# Mutating a nanobody against a DUF3168 domain-containing protein

The target was a DUF3168 domain-containing protein from Lactobacillaceae, possibly a single domain of it. Its binding site combined the end of a helix, the long loop that follows, and a second patch further along the chain.

Target sequence: MKTPDQELFDFFYKASLDLGYSTYDHLEMDDIPYPFVVVSDTQIVQDPNKTAIAANVSVTIDVWGNQKQRQTVSKMLNSLLQAARKLDTTTSYQWAIRNQASSPRIIGDTSTGSFLFHGILDVEMKLI

Starting nanobody: EVQLVESGGGLVQAGGSLRLSCVASGITSSLNNAAWYRQPPGNERDWVATIYKTSITYADSVKGRFTVSRDNAKNTLYLQMNSLEPEDTATYYCWDNDRKIWGQGTLVTVSS

Residues are numbered sequentially along each chain, without an antibody scheme. All structures and outcomes here are predictions from a structural model, plausible but not verified by experiment.

At the start, the nanobody's CDR2 lay along target residues Leu17 to Gly20, while CDR3 reached Ser22, Tyr24, Met29, Ile32 and Pro33. The framework covered the target's Pro33 to Pro35 and formed salt bridges with its Lys68 and Lys75. Each candidate was made from, and compared with, the best design so far, called the template.

## T57F

For T57F, predicted binding to the target was much lower. In CDR2, Thr57 had hydrogen-bonded to the backbone of target Leu19. Phenylalanine lacks a hydroxyl and needs far more room, either of which may explain why the candidate had no reliable binding pose.

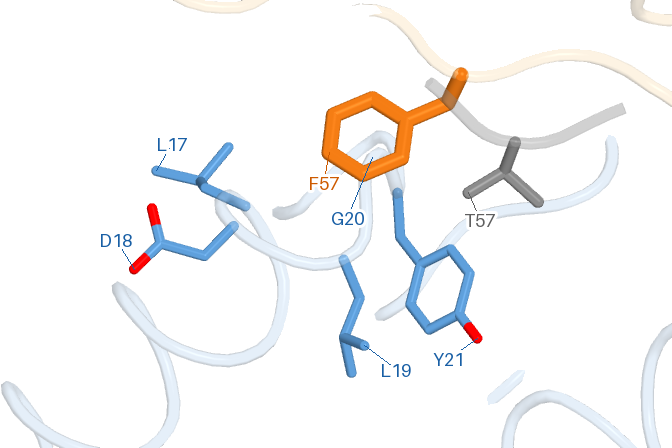
T57F near target Leu17 to Tyr21, with the old side chain in gray, the new one in orange and target residues in blue. In every panel, a dashed line is a polar contact in that particular model; the text counts only contacts that most of the models share.

## S55T

The binder with S55T was a weaker predicted hit than the template. Like serine, threonine at this CDR2 position hydrogen-bonded to the backbone of target Asp18. It also touched target Leu19 and Gly20, and the binder's Tyr52 gained contact with Asp18. These extra contacts brought no benefit, perhaps because the branched side chain crowded the site.

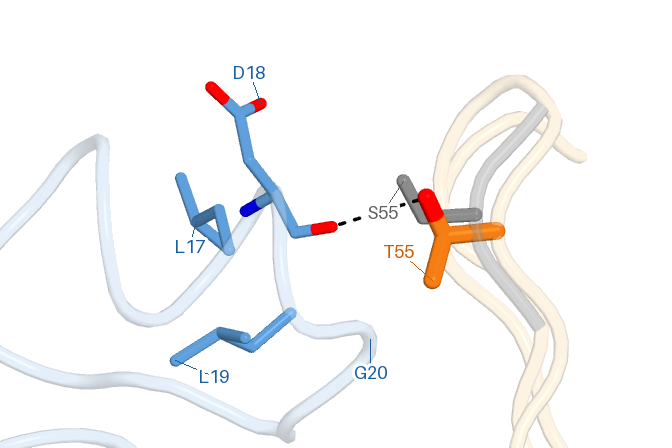
S55T beside target Leu17 to Gly20.

## K100V

The sequence containing K100V was predicted to bind much more loosely. Lys100 in CDR3 had rested against target Tyr24, Met29 and Ile32, a patch suited to its long hydrocarbon stem. With valine, no dependable pose emerged. Although hydrophobic, it may be too short to span the patch.

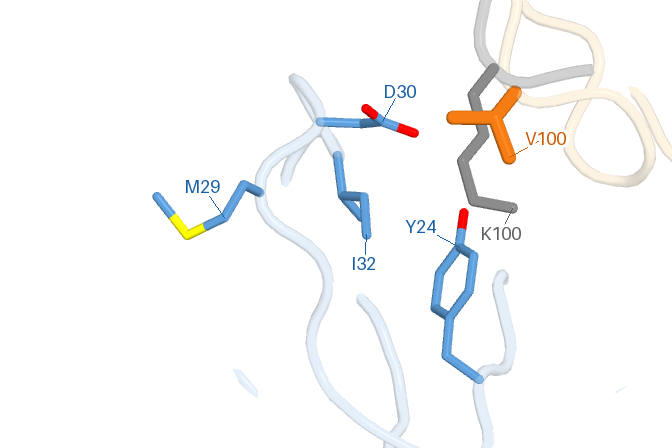
K100V with target Tyr24, Met29, Asp30 and Ile32.

## S55T + W95F

For S55T + W95F, computed binding was far lower, and the pose was uncertain. Trp95 in CDR3 had covered target Ile32 and Pro33, and phenylalanine offers a smaller surface for that job. Its share of the loss was unclear, since S55T was already unfavorable alone.

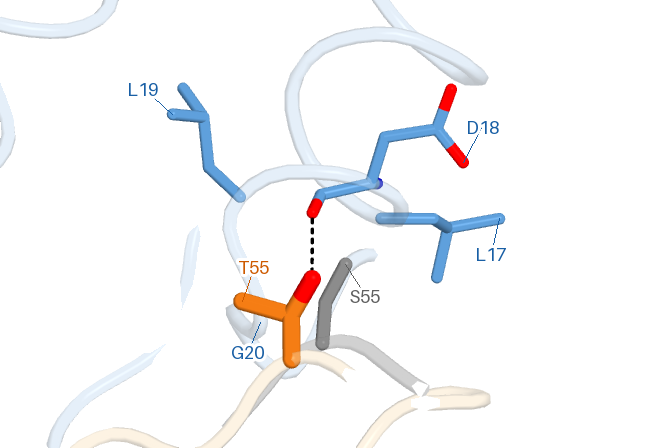
The S55T mutation of this pair, near target Leu17 to Gly20.

## S55A

The binder with S55A was a stronger predicted hit and became the template. Alanine gave up serine's hydrogen bond to the backbone of target Asp18 but still touched that residue. The bond was evidently dispensable, possibly because it did little to repay the cost of stripping water from a hydroxyl.

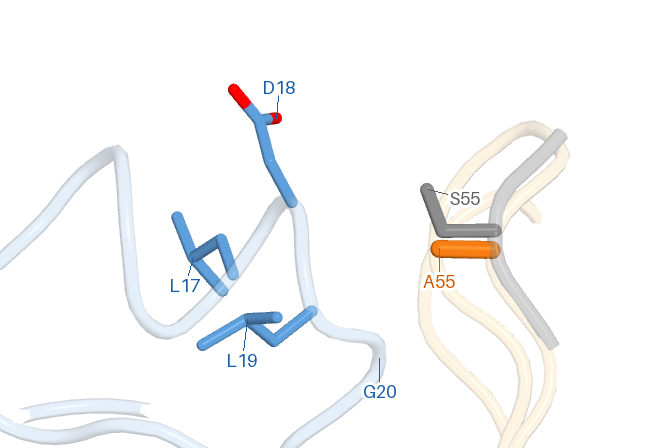
S55A alongside target Leu17 to Gly20.

## A55D + N97D

The sequence containing A55D + N97D was expected to bind far more loosely and could not be placed with confidence. Ala55 had adjoined target Asp18, which could repel a new carboxylate. In CDR3, Asn97 had hydrogen-bonded to target Ser22 and Tyr24, and aspartate lacks its amide donor. Either change could have been responsible.

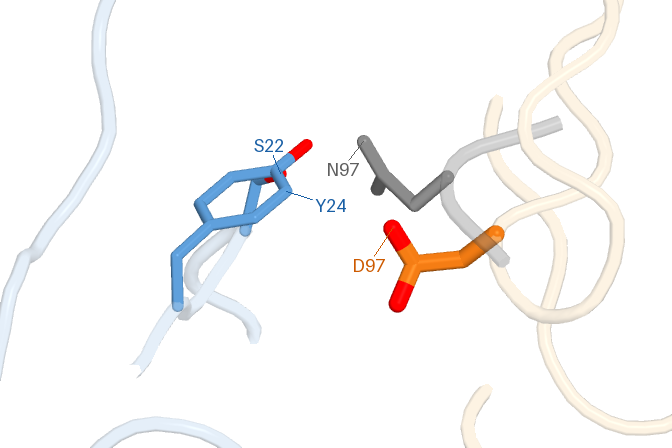
N97D with target Ser22 and Tyr24.

## Y52F

For Y52F, predicted binding fell sharply, leaving no reliable pose. Tyr52 in CDR2 had leaned on target Leu17, and the mutation removed only its hydroxyl. That group had no steady hydrogen bond to the target, so the contacts did not explain the loss.

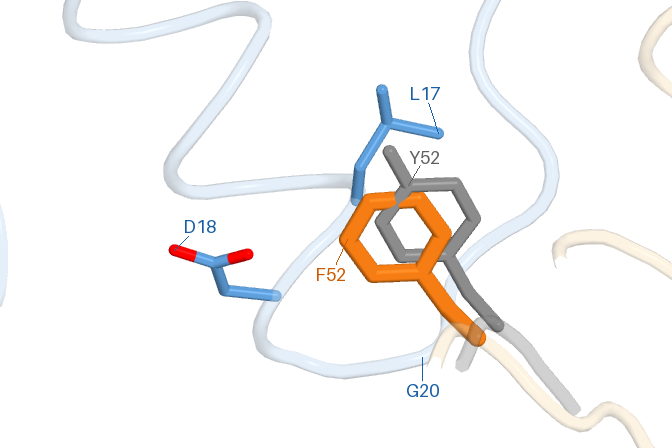
Y52F near target Leu17, Asp18 and Gly20.

## R99K + K100L

The binder with R99K + K100L was a stronger predicted hit, and both CDR3 mutations entered the template. Neither arginine nor lysine at 99 made lasting contact with the target. Leu100 kept lysine's contacts with target Tyr24, Met29 and Ile32 and added Glu28. Leucine reaches further than valine and carries no charge to bury, which may suit this largely hydrophobic patch, but neither mutation was tested alone.

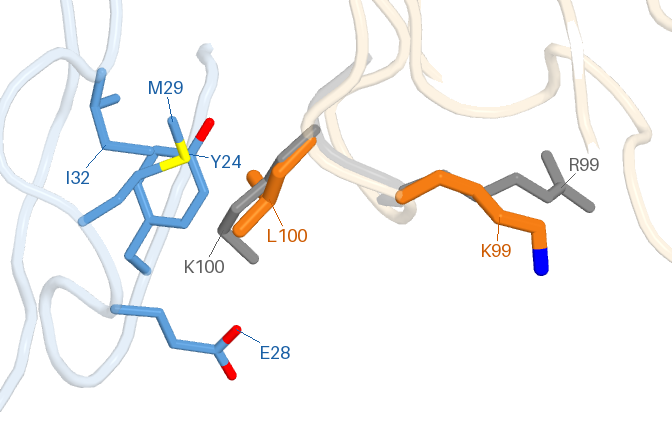
K100L and R99K, with target Tyr24, Glu28, Met29 and Ile32.

## N33R

The sequence containing N33R was predicted to bind much more loosely. Asn33 in CDR1 had only grazed target Leu17. Arginine lay against that leucine and hydrogen-bonded to target Tyr13 and the backbone of Thr23. The new contacts did not account for the result, though confining a long, charged side chain may have cost more than they returned.

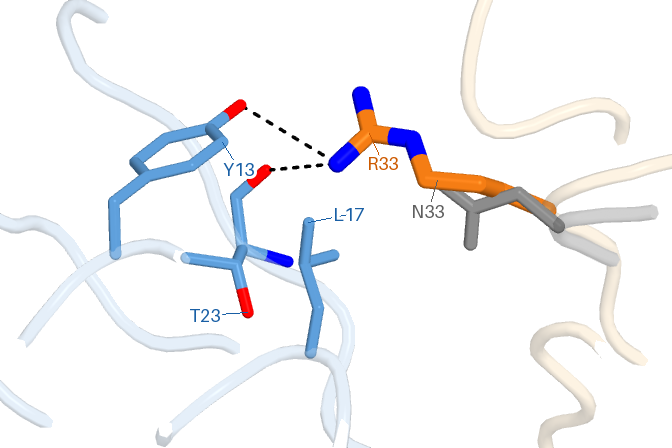
N33R among target Tyr13, Leu17 and Thr23.

## A55T + N97S

For A55T + N97S, modelled binding was much lower. Thr55 restored the hydrogen bond to the backbone of target Asp18 and touched Leu19 and Gly20. The shorter Ser97 kept the bond to target Ser22 but lost the one to Tyr24, and the binder's Leu100 slipped off target Ile32. A loosened CDR3 may have compounded the earlier drawback of threonine at 55.

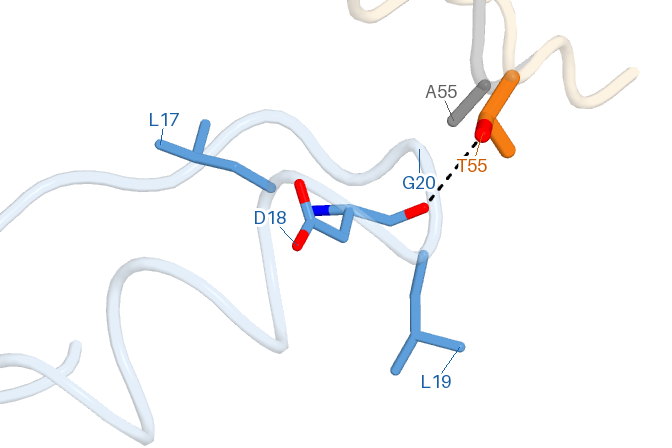
A55T next to target Leu17 to Gly20.

## Y52W

The binder with Y52W was a far weaker predicted hit than the template. Tryptophan retained tyrosine's contact with target Leu17 and added a hydrogen bond to Asp18. Its larger double ring may have fitted poorly at the end of the helix despite that bond.

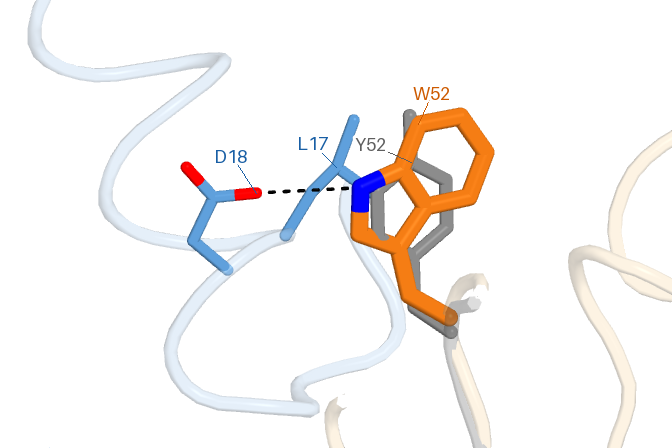
Y52W with target Leu17 and Asp18.

## Y52F + L100H

The sequence containing Y52F + L100H was expected to bind much more loosely. Phe52 still met target Leu17, but the more polar His100 kept only Tyr24 of leucine's partners. The binder's Thr50 gained contact with target Gly20, while its Thr57 and Asn97 lost hydrogen bonds to the Gly20 backbone and Ser22, respectively. Y52F had been damaging alone, so histidine's part remained uncertain.

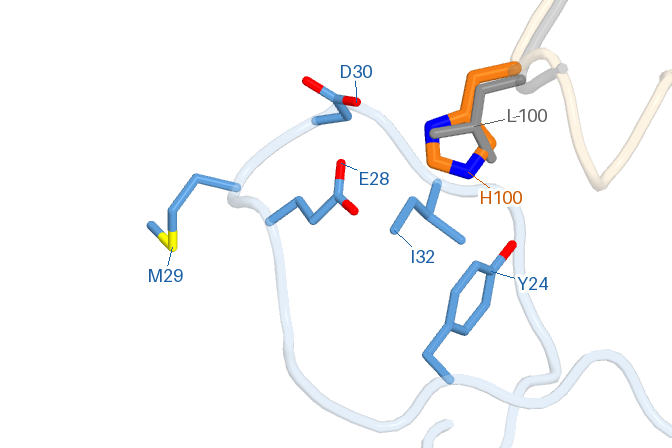
L100H near target Tyr24, Glu28, Met29, Asp30 and Ile32.

## W95D

For W95D, predicted binding dropped steeply, and no convincing pose was found. The mutation replaced the broad ring covering target Ile32 and Pro33 with a small, charged group. It probably left a gap and put a carboxylate against a nonpolar surface.

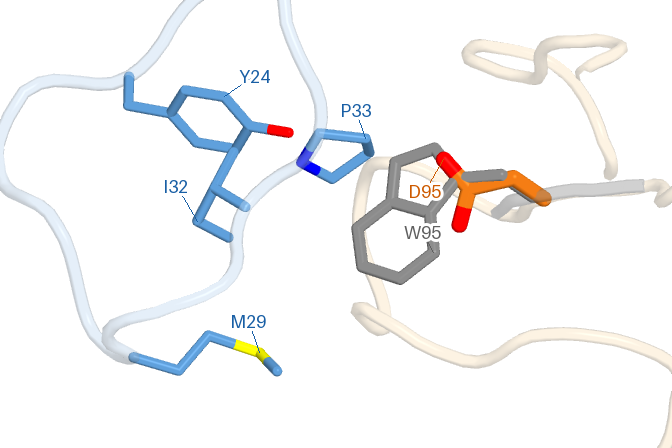
W95D laid onto the earlier design's pose, with target Tyr24, Met29, Ile32 and Pro33.

## Y52F + A55P

The binder with Y52F + A55P was a much weaker predicted hit, with no dependable pose. The original residues had touched target Leu17 and Asp18, respectively. Proline restricts the backbone and could have distorted CDR2, but Y52F alone had already produced a similar result.

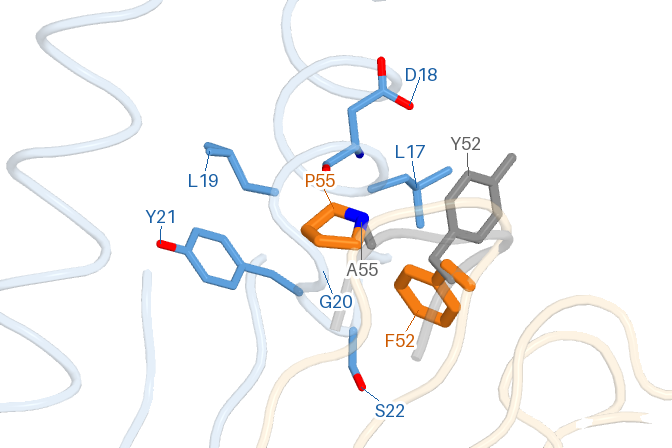
A55P and Y52F beside target Leu17 to Ser22.

## Y52I

The sequence containing Y52I was predicted to bind more tightly and became the template. Isoleucine kept the contact with target Leu17 and also reached Gly20 and Tyr21. The binder's Thr57 settled against the same two residues, giving up its hydrogen bond to the Leu19 backbone. A compact aliphatic side chain apparently let CDR2 nestle here better than any of the aromatic rings had.

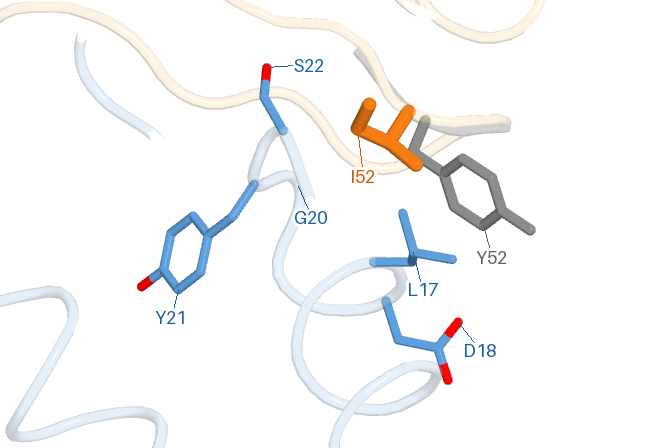
Y52I with target Leu17, Asp18, Gly20, Tyr21 and Ser22.

## I52Y + L100Y

For I52Y + L100Y, computed binding was far lower. Tyr52 again touched only target Leu17, and the binder's Thr57 traded its close fit against Gly20 for the old Leu19 bond, while Ala55 regained contact with Asp18. Tyr100 met the same target residues as leucine, but the binder's Trp95 lost Ile32, perhaps nudged aside by the ring. Undoing the favorable Y52I probably contributed, so the effect of L100Y could not be isolated.

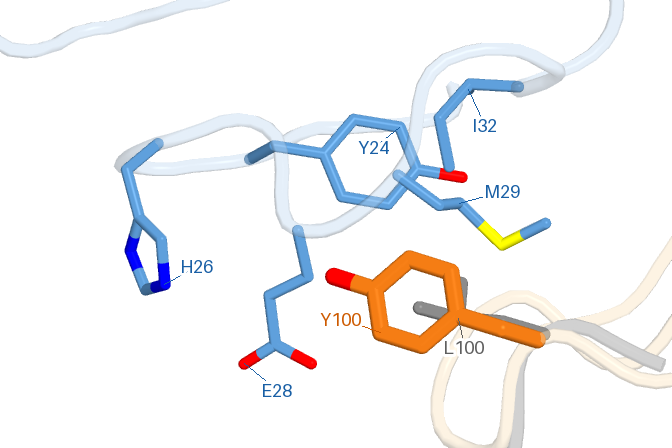
L100Y among target Tyr24, His26, Glu28, Met29 and Ile32.

## What the predictions favor for this target

The best design carried Y52I, S55A, R99K and K100L. It was predicted to bind far better than the starting nanobody, with a confidently modelled interface.

Final nanobody: EVQLVESGGGLVQAGGSLRLSCVASGITSSLNNAAWYRQPPGNERDWVATIIKTAITYADSVKGRFTVSRDNAKNTLYLQMNSLEPEDTATYYCWDNDKLIWGQGTLVTVSS

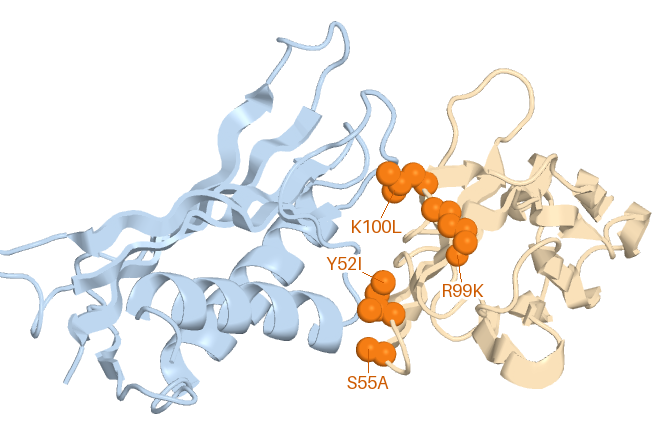
The whole final complex, with the target in pale blue, the binder in pale orange and the side chains that differ from the start as orange spheres.

In CDR2, the predictions favor compact side chains: isoleucine at 52 against target Leu17, Gly20 and Tyr21, alanine at 55, and threonine at 57, which ended up hydrogen-bonded to the Gly20 backbone.

In CDR3, they favor a broad aromatic at 95 over target Ile32 and Pro33, an asparagine at 97 bonded to Ser22 and Tyr24, and a hydrophobic side chain with leucine's reach at 100, the last supported only together with R99K.

The framework carried the rest of the interface, although it was never mutated. Its Tyr37 hydrogen-bonded to the backbone of target Pro33 and Tyr34, its Trp102 and Trp47 covered Pro33 and Pro35, and its Asp46 paired with Lys68.

The predictions argue against aromatic rings at 52, phenylalanine at 57, threonine at 55, valine at 100, aspartate at 95 and arginine at 33. Added hydrogen bonds were a poor guide here, and a snug, largely nonpolar fit appeared to matter more.